The target is an Fe-S oxidoreductase, or possibly one domain of it, and the binder is a 66-residue minibinder.

Target sequence: MDGLMKCEGYPYAFDPKACQNCSGKCCIGESGYIWVTHEEINAIALKLSLSKEAFINNYLLKIRYRFTIKEIAYEGGYGCVFFDMEKKMCRIYDVRPQQCRTFPFWEYFKENIDEVVTECPGIIRL

Starting binder: GPSVDEILDQAVRFLRQSGVTVSDDNIEDFRAIIEAARENLGIRLTGRSVERRYRRHLRPLMSVPN

Modelled complex:
């Protein structure tokens, strides 16, 4: 048993044990988007003990009719506002959005492996 | 630097070259991305970088039912 995660159609596997020493690479780097649904907004706001309105105003950007999590400047690039700079991990890991739960198995990376290798130390080329 | 409209025109060219249909509906998604990057982070996107952001971040969202 190797403990590797694999998905059909992906030319790489993922070792989740790499996250223990990763220092949050998936939460930092190039500016991007972490889209959140209304259900995810409700769950995160509850975790943070904030009203939905306060959570949206303080932590999200609305782009047309969709919400994405705010970013902060970090080490010459950007980081998710929920990145804990001391612990080097996500402050809301247990309620993180589905997009973060499916990383590193995003459709885009099937043909862009070099990018996901840069962003995740747990990638093993197959 | 280039205006939002200039960046958008460049992005539309790249998107069409890569086989993406650009419609009156989805062009506003591309405009919003360009505007938000400039307004919130001071990032000046190029037409090529807009096309890459579509493939990486927007195409999956547009393909998934709400």
């Amino acid at each position: 048993m190797d403990g590797l995660m694999k998905c059909e159609g992906y030319p790489y596997a993922f070792d989740p044990k790499a996250c223990q020493n990763c220092s949050g690479k998936c939460c930092i780097g190039e500016s991007g988007y972490i889209w959140v649904t209304h259900e995810e907004i409700n769950a995160i706001a509850l975790k943070l003990s904030l009203s939905k309105e306060a959570f949206i105003n303080n932590y999200l950007l609305k782009i047309r009719y969709r919400f994405t999590i705010k970013e902060i400047a970090y080490e010459g690039g950007y980081g998710c506002v929920f990145f804990d700079m001391e612990k080097k991990m996500c402050r809301i890991y247990d309620v993180r959005p589905q997009q973060c739960r499916t990383f590193p198995f995003w459709e885009y990376f099937k043909e862009n492996i070099d990018e996901v290798v840069t962003e995740c130390p747990g990638i093993i080329r197959l | 630097g280039p205006s939002v409209d200039e960046i958008l025109d460049q992005a539309v060219r790249f998107l069409r070259q890569s086989g993406v249909t650009v419609s009156d509906d989805n062009i506003e998604d591309f405009r919003a991305i360009i505007e938000a990057a400039r307004e919130n982070l001071g990032i000046r996107l190029t037409g090529r970088s807009v096309e890459r952001r579509y493939r990486r971040h927007l195409r999956p969202l547009m393909s998934v039912p709400n």

The site on the target combines a basic patch (R64, R66), exposed aromatics (Y33, W35, Y78, Y108) and several glutamates, including E30, E115 and E119. The binder meets it mainly through helices 2 and 3. All structures and binding outcomes here are computed predictions, not measurements.

Edits are always in the binder, and each mutant is compared with the parent sequence, meaning the best design so far.

## Mutant 1: E28->D/R53->F

E28 in helix 2 rests against target R64, while R53 in helix 3 hydrogen-bonds to the target's Y33 and S31 backbone. When it comes to this pair, predicted binding gets worse. D28 keeps its contact and F53 still lies against target Y33, but the ring cannot make arginine's hydrogen bonds, which may explain the loss.

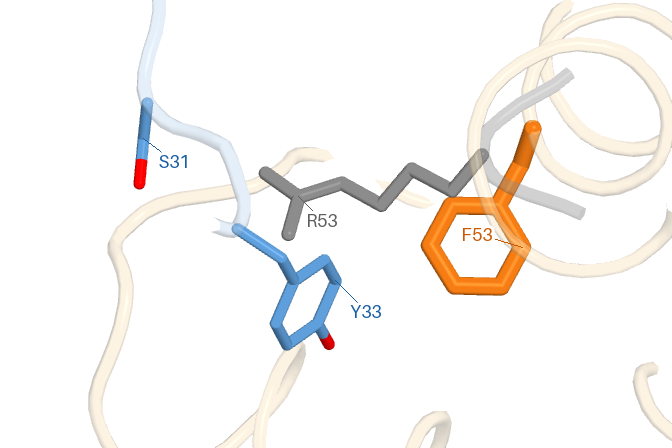
R53->F beside target S31 and Y33, with the old side chain gray, the new one orange and target residues blue. The close-ups each come from a single predicted structure, whose polar contacts are dashed; the text follows the consensus of the predictions, so the two can differ.

## Mutant 2: N40->H/R53->P

N40 in helix 2 touches target L61, and R53 bonds to target S31 and Y33. The likely effect of these edits is that binding gets much weaker. No reliable pose emerges. Proline lacks arginine's hydrogen-bond donors and probably distorts helix 3, though H40 may contribute.

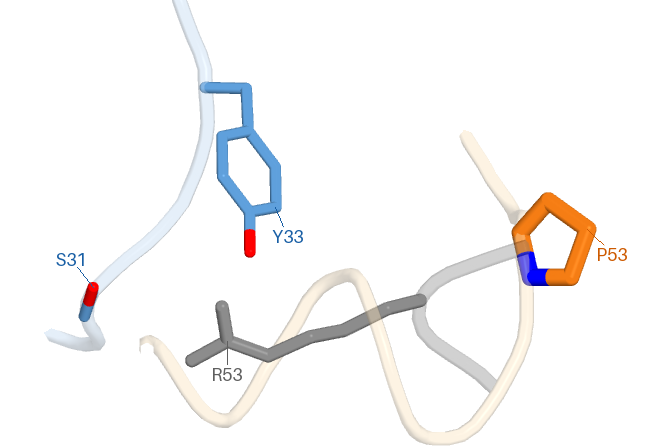
R53->P laid onto the parent's pose, near target S31 and Y33.

## Mutant 3: L41->K/H57->Y

L41 in helix 2 leans on target Y78. H57 in helix 3 sits against target G32 and Y33, with a backbone hydrogen bond to target W35. For this variant, the predicted strength of binding grows, and it becomes the parent sequence.

Both new residues keep those contacts. K41 adds a salt bridge to target E71 and a hydrogen bond to target S31, while Y57 hydrogen-bonds to target E30. Each seems to preserve packing while bringing a polar tip to a partner, although their contributions cannot be separated.

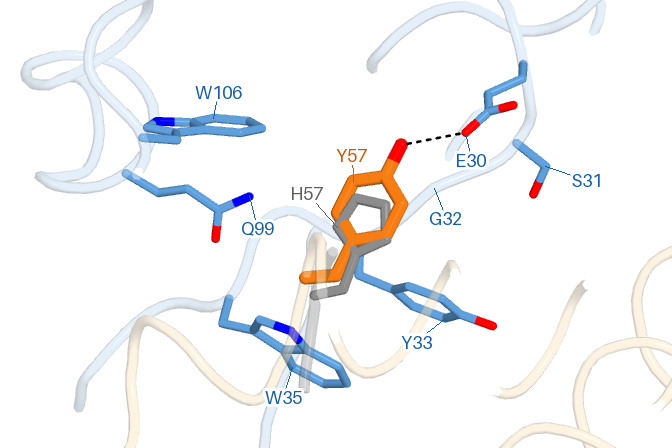
H57->Y among target E30, G32, Y33 and W35.

## Mutant 4: D25->I/R56->E

D25 in helix 2 pairs with target R64. R56 in helix 3 lies against target Y108 and F109 and forms salt bridges with target E115 and E119. Think of these edits as a large downgrade to predicted binding. The binder has no dependable placement, plausibly because E56 faces like charges and I25 gives up another salt bridge.

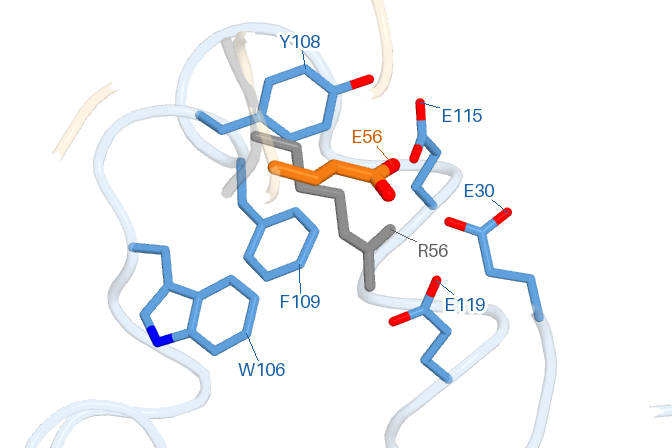
R56->E laid onto the parent's pose, near target Y108, F109, E115 and E119.

## Mutant 5: D29->V/R56->Y

D29 in helix 2 bridges target R64 and R66, just as R56 bridges target E115 and E119. Now, when it comes to this pair, modelled binding gets much worse. No convincing complex forms. Both replacements are neutral, so charge pairing is presumably lost on both helices.

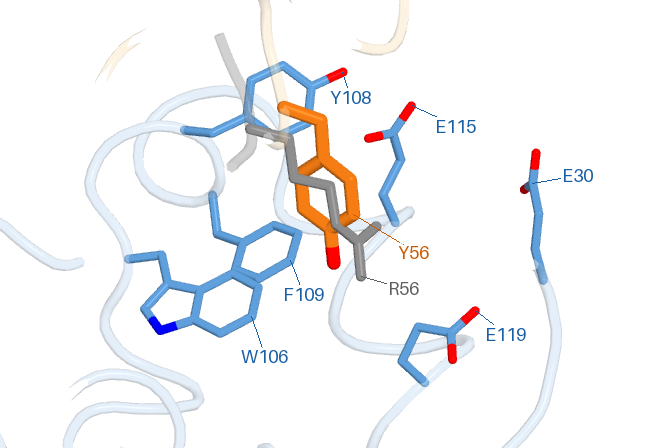
R56->Y with target Y108, F109, E115 and E119.

## Mutant 6: F30->V/R53->F

F30 in helix 2 has no steady target contact, and in this parent R53 bonds to the backbone of target S31. The likely effect is that binding gets far weaker. F53 only grazes target Y33, and binder K41 loses its packing against target E71 and Y78. V30 makes no steady contact either, but its smaller size may loosen the binder's own fold, compounding the lost hydrogen bond.

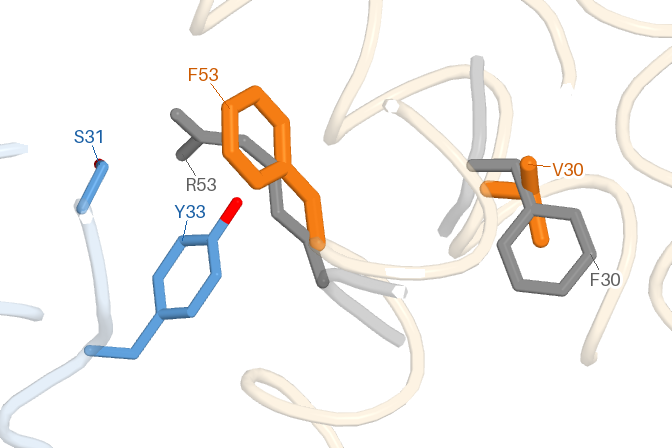
F30->V/R53->F with target S31 and Y33, the old binder laid onto the new pose.

## Mutant 7: I33->L/L58->A

Binder I33 in helix 2 touches target Y33, and L58 in helix 3 touches target W35. For this variant, the computed strength of binding shrinks sharply. L33 reaches both rings, but A58 has no lasting contact. Alanine is probably too short to cover the tryptophan, though the edit at 33 may also cost something.

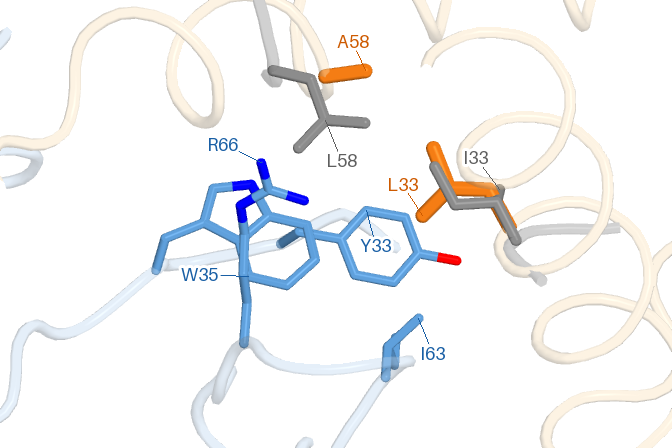
I33->L/L58->A with target Y33, W35, I63 and R66.

## Mutant 8: D29->E/R56->F

D29 pairs with target R64 and R66, while R56 engages target Y108, F109, E115 and E119. Think of this pair as a major downgrade to expected binding. The pose is too uncertain to read. Since E29 keeps its charge, suspicion falls on F56, which cannot form salt bridges, but the longer acid could also fit poorly.

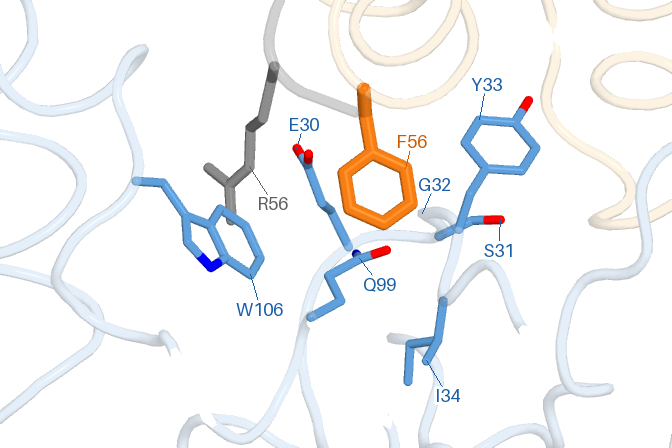
R56->F laid onto the parent's pose, with target E30, Y33, Q99 and W106.

## Mutant 9: R56->W/M62->H

R56 bridges target E115 and E119, and M62, in the loop after helix 3, touches target R66. When it comes to these edits, predicted binding gets far worse. Again there is no trustworthy pose. Even a large ring seems a poor substitute for the positive charge, with the part played by H62 unresolved.

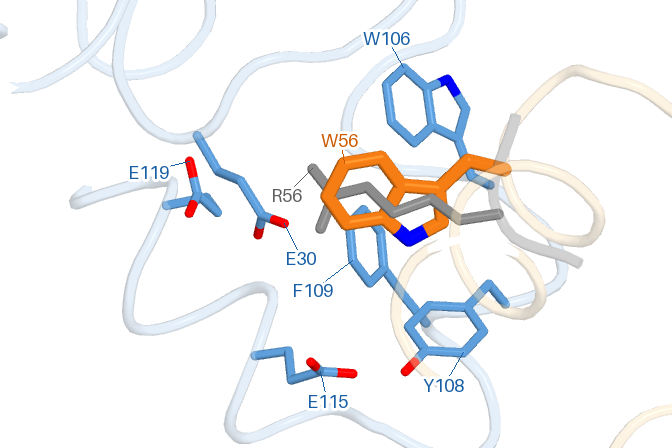
R56->W with target Y108, F109, E115 and E119.

## Mutant 10: R52->I/M62->Q

R52 in helix 3 forms salt bridges with target E30 and E115 and hydrogen-bonds to target Y108. M62 rests on target R66. The expected effect is that binding gets much weaker. The binder shifts, with I52 just brushing target E30 and Q62 skimming target E107 and Y108. Arginine's polar network probably helps set the binder's orientation.

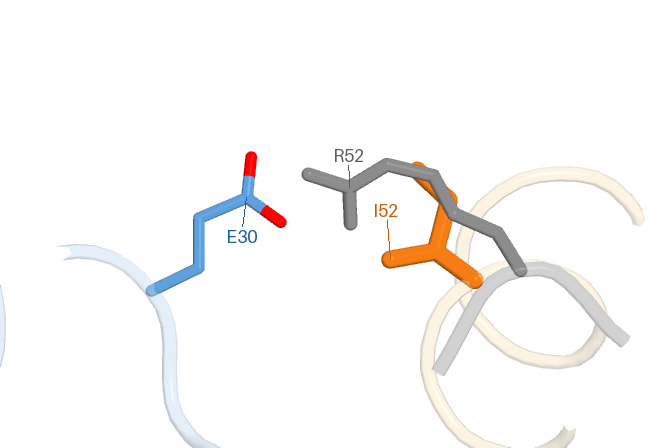
R52->I near target E30, the old binder laid onto the new pose.

## Mutant 11: I7->V/R55->P

I7 in helix 1 has no regular target contact, while R55 in helix 3 lies against target Y108. For this variant, the modelled strength of binding shrinks greatly. No pose can be assigned with confidence. Proline disrupting the helix that carries binder R52, R53 and R56 is a reasonable explanation, although V7 could affect the fold too.

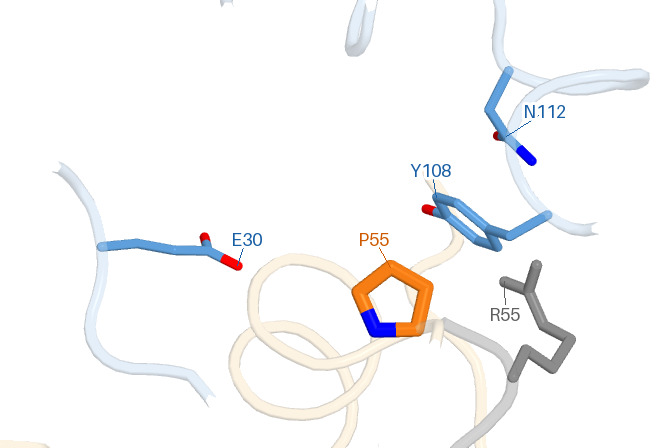
R55->P laid onto the parent's pose, near target E30, Y108 and N112.

## Mutant 12: A32->D/R52->V

A32 in helix 2 touches target R64, and R52 links target E30, E115 and Y108. Think of these edits as a steep downgrade to predicted binding. D32 gains salt bridges to target R64 and R66, but the pose moves, binder D25 loses its bonds to target R64, and V52 hardly reaches target Y108. The new charge pairs apparently do not repay those lost.

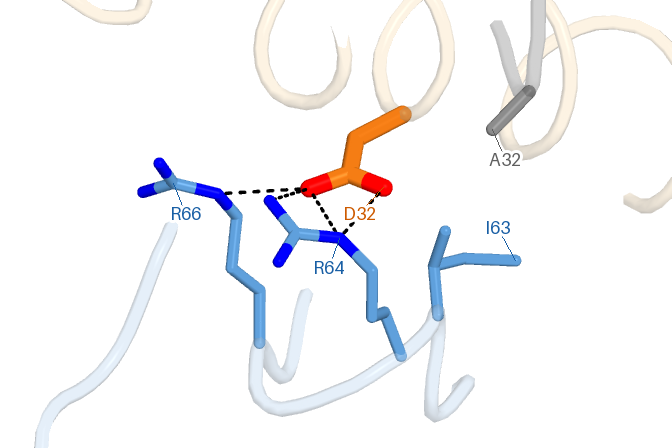
A32->D with target I63, R64 and R66.

## Mutant 13: L61->Y/P65->L

Both positions lie in the binder's C-terminal loop, where L61 touches target W35 and P65 has no steady partner. The likely effect is that binding gets stronger, and this mutant becomes the parent sequence, with K41 and Y57 retained.

Y61 contacts target W35 and Q99, and L65 settles against target W35 and R66. The tail probably buries more of the tryptophan's broad nonpolar surface, though either edit could supply most of the gain.

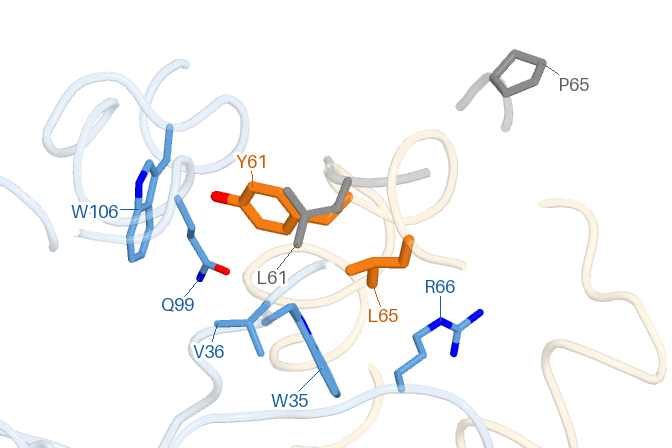
L61->Y/P65->L with target W35, R66 and Q99.

## Mutant 14: D5->E/R53->K

D5 in helix 1 makes no consistent target contact, and R53 here hydrogen-bonds to target S31 and Y33. When it comes to this pair, computed binding gets much worse. K53 keeps the bond to the target's S31 backbone and pairs with target E30, but leaves target Y33. Binder Y57 loses its bond to target E30, and binder R56 its bridge to target E115. Lysine may unsettle the surrounding network, while E5 shows no contact that explains the drop.

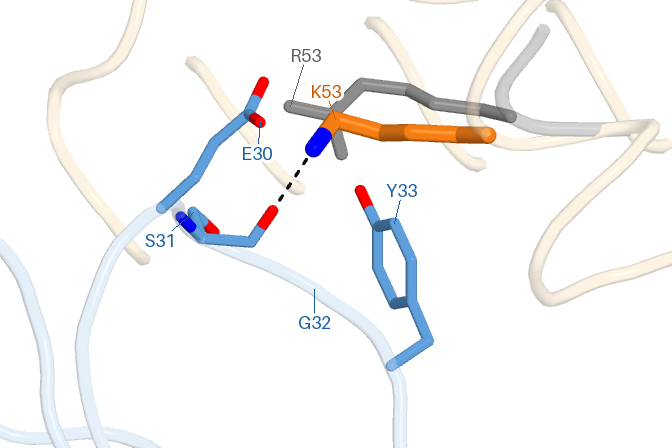
R53->K with target E30, S31, G32 and Y33.

## Mutant 15: I33->L/R53->K

Binder I33 and R53 both touch target Y33, and R53 also bonds to the backbone of target S31. For this variant, the predicted strength of binding shrinks. L33 spreads across target Y33, W35 and I63, but K53 keeps only the backbone bond. Charge alone seems insufficient at 53, where arginine's flat, branched end can serve two partners.

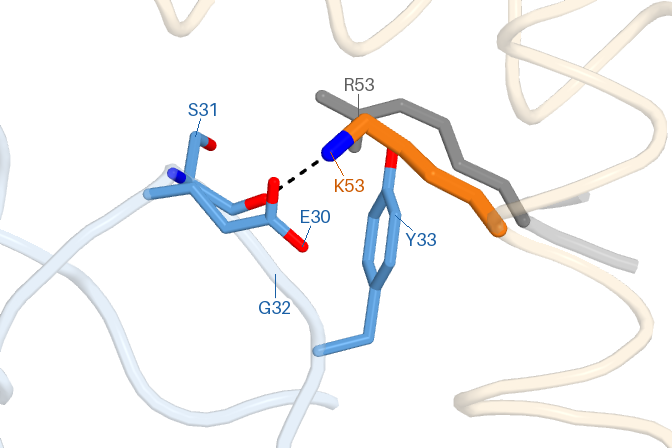
R53->K beside target E30, S31, G32 and Y33.

## Mutant 16: R55->V/V64->L

R55 leans on target Y108, and V64 in the binder's tail only grazes target T37. Think of this pair as a severe downgrade to modelled binding. There is no reliable pose to inspect. Valine, like proline, suits helices poorly and lacks arginine's reach, which may matter here, but L64 cannot be ruled out.

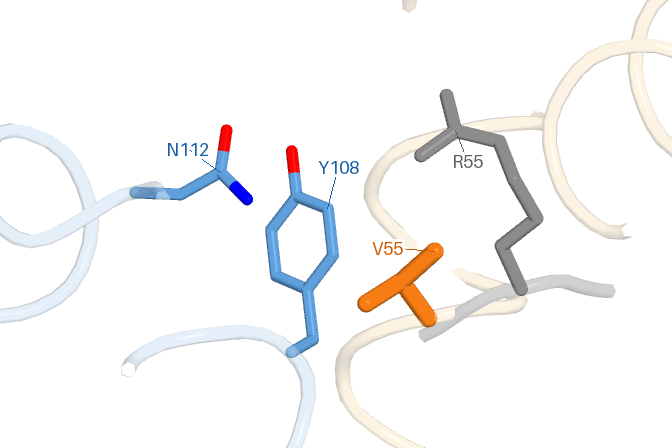
R55->V with target Y108 and N112.

## Mutant 17: R52->I/L65->F

R52 bonds to target E30, E115 and Y108, while binder L65 sits against target W35 and R66. The likely effect is that binding gets far weaker. Neither new residue holds a steady contact, the pose shifts, and binder Y57 loses its bond to target E30. This again suggests an orienting role for R52, with lost tail packing possibly adding to the damage.

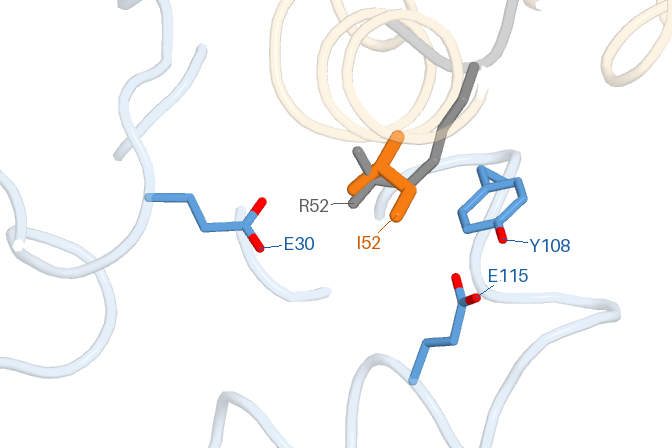
R52->I with target E30, Y108 and E115.

## What the target wants

The best design overall is mutant 13, which carries L41->K/H57->Y/L61->Y/P65->L. It has a confidently modelled interface and is predicted to bind far better than the start.

Final binder: GPSVDEILDQAVRFLRQSGVTVSDDNIEDFRAIIEAARENKGIRLTGRSVERRYRRYLRPYMSVLN

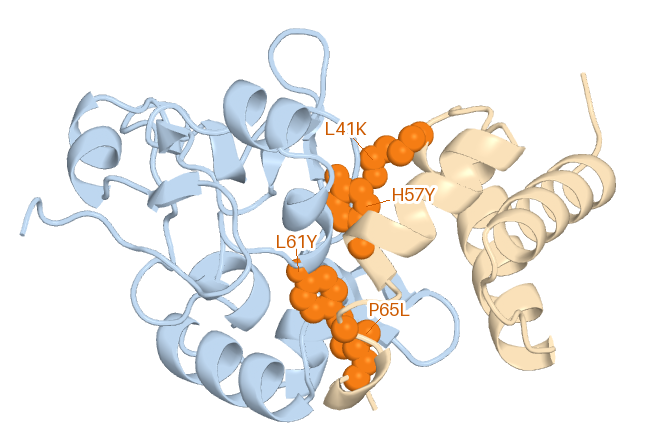
The final complex, with the target pale blue, the binder pale orange and side chains that differ from the start as orange spheres.

Every mutant carries two edits, so preferences at single positions are inferences. The predictions favor an intact helix 3 with arginines at binder positions 52 and 56 facing the target's E30, E115 and E119, at 53 for target S31 and Y33, and at 55 against target Y108. On helix 2, the best design keeps D25 and D29 opposite the target's basic patch.

Around that core, they favor side chains that combine packing with a polar tip: lysine at 41 for target Y78 and E71, and tyrosine at 57 for target Y33 and E30. Target W35 appears best covered by sizeable residues, here binder L58, Y61 and L65.

The predictions argue against aromatics or an acid at 56, short hydrophobics at 52, proline or valine at 55, and alanine at 58. At 53, avoid phenylalanine, proline and even lysine, which keeps the charge but not all of arginine's contacts.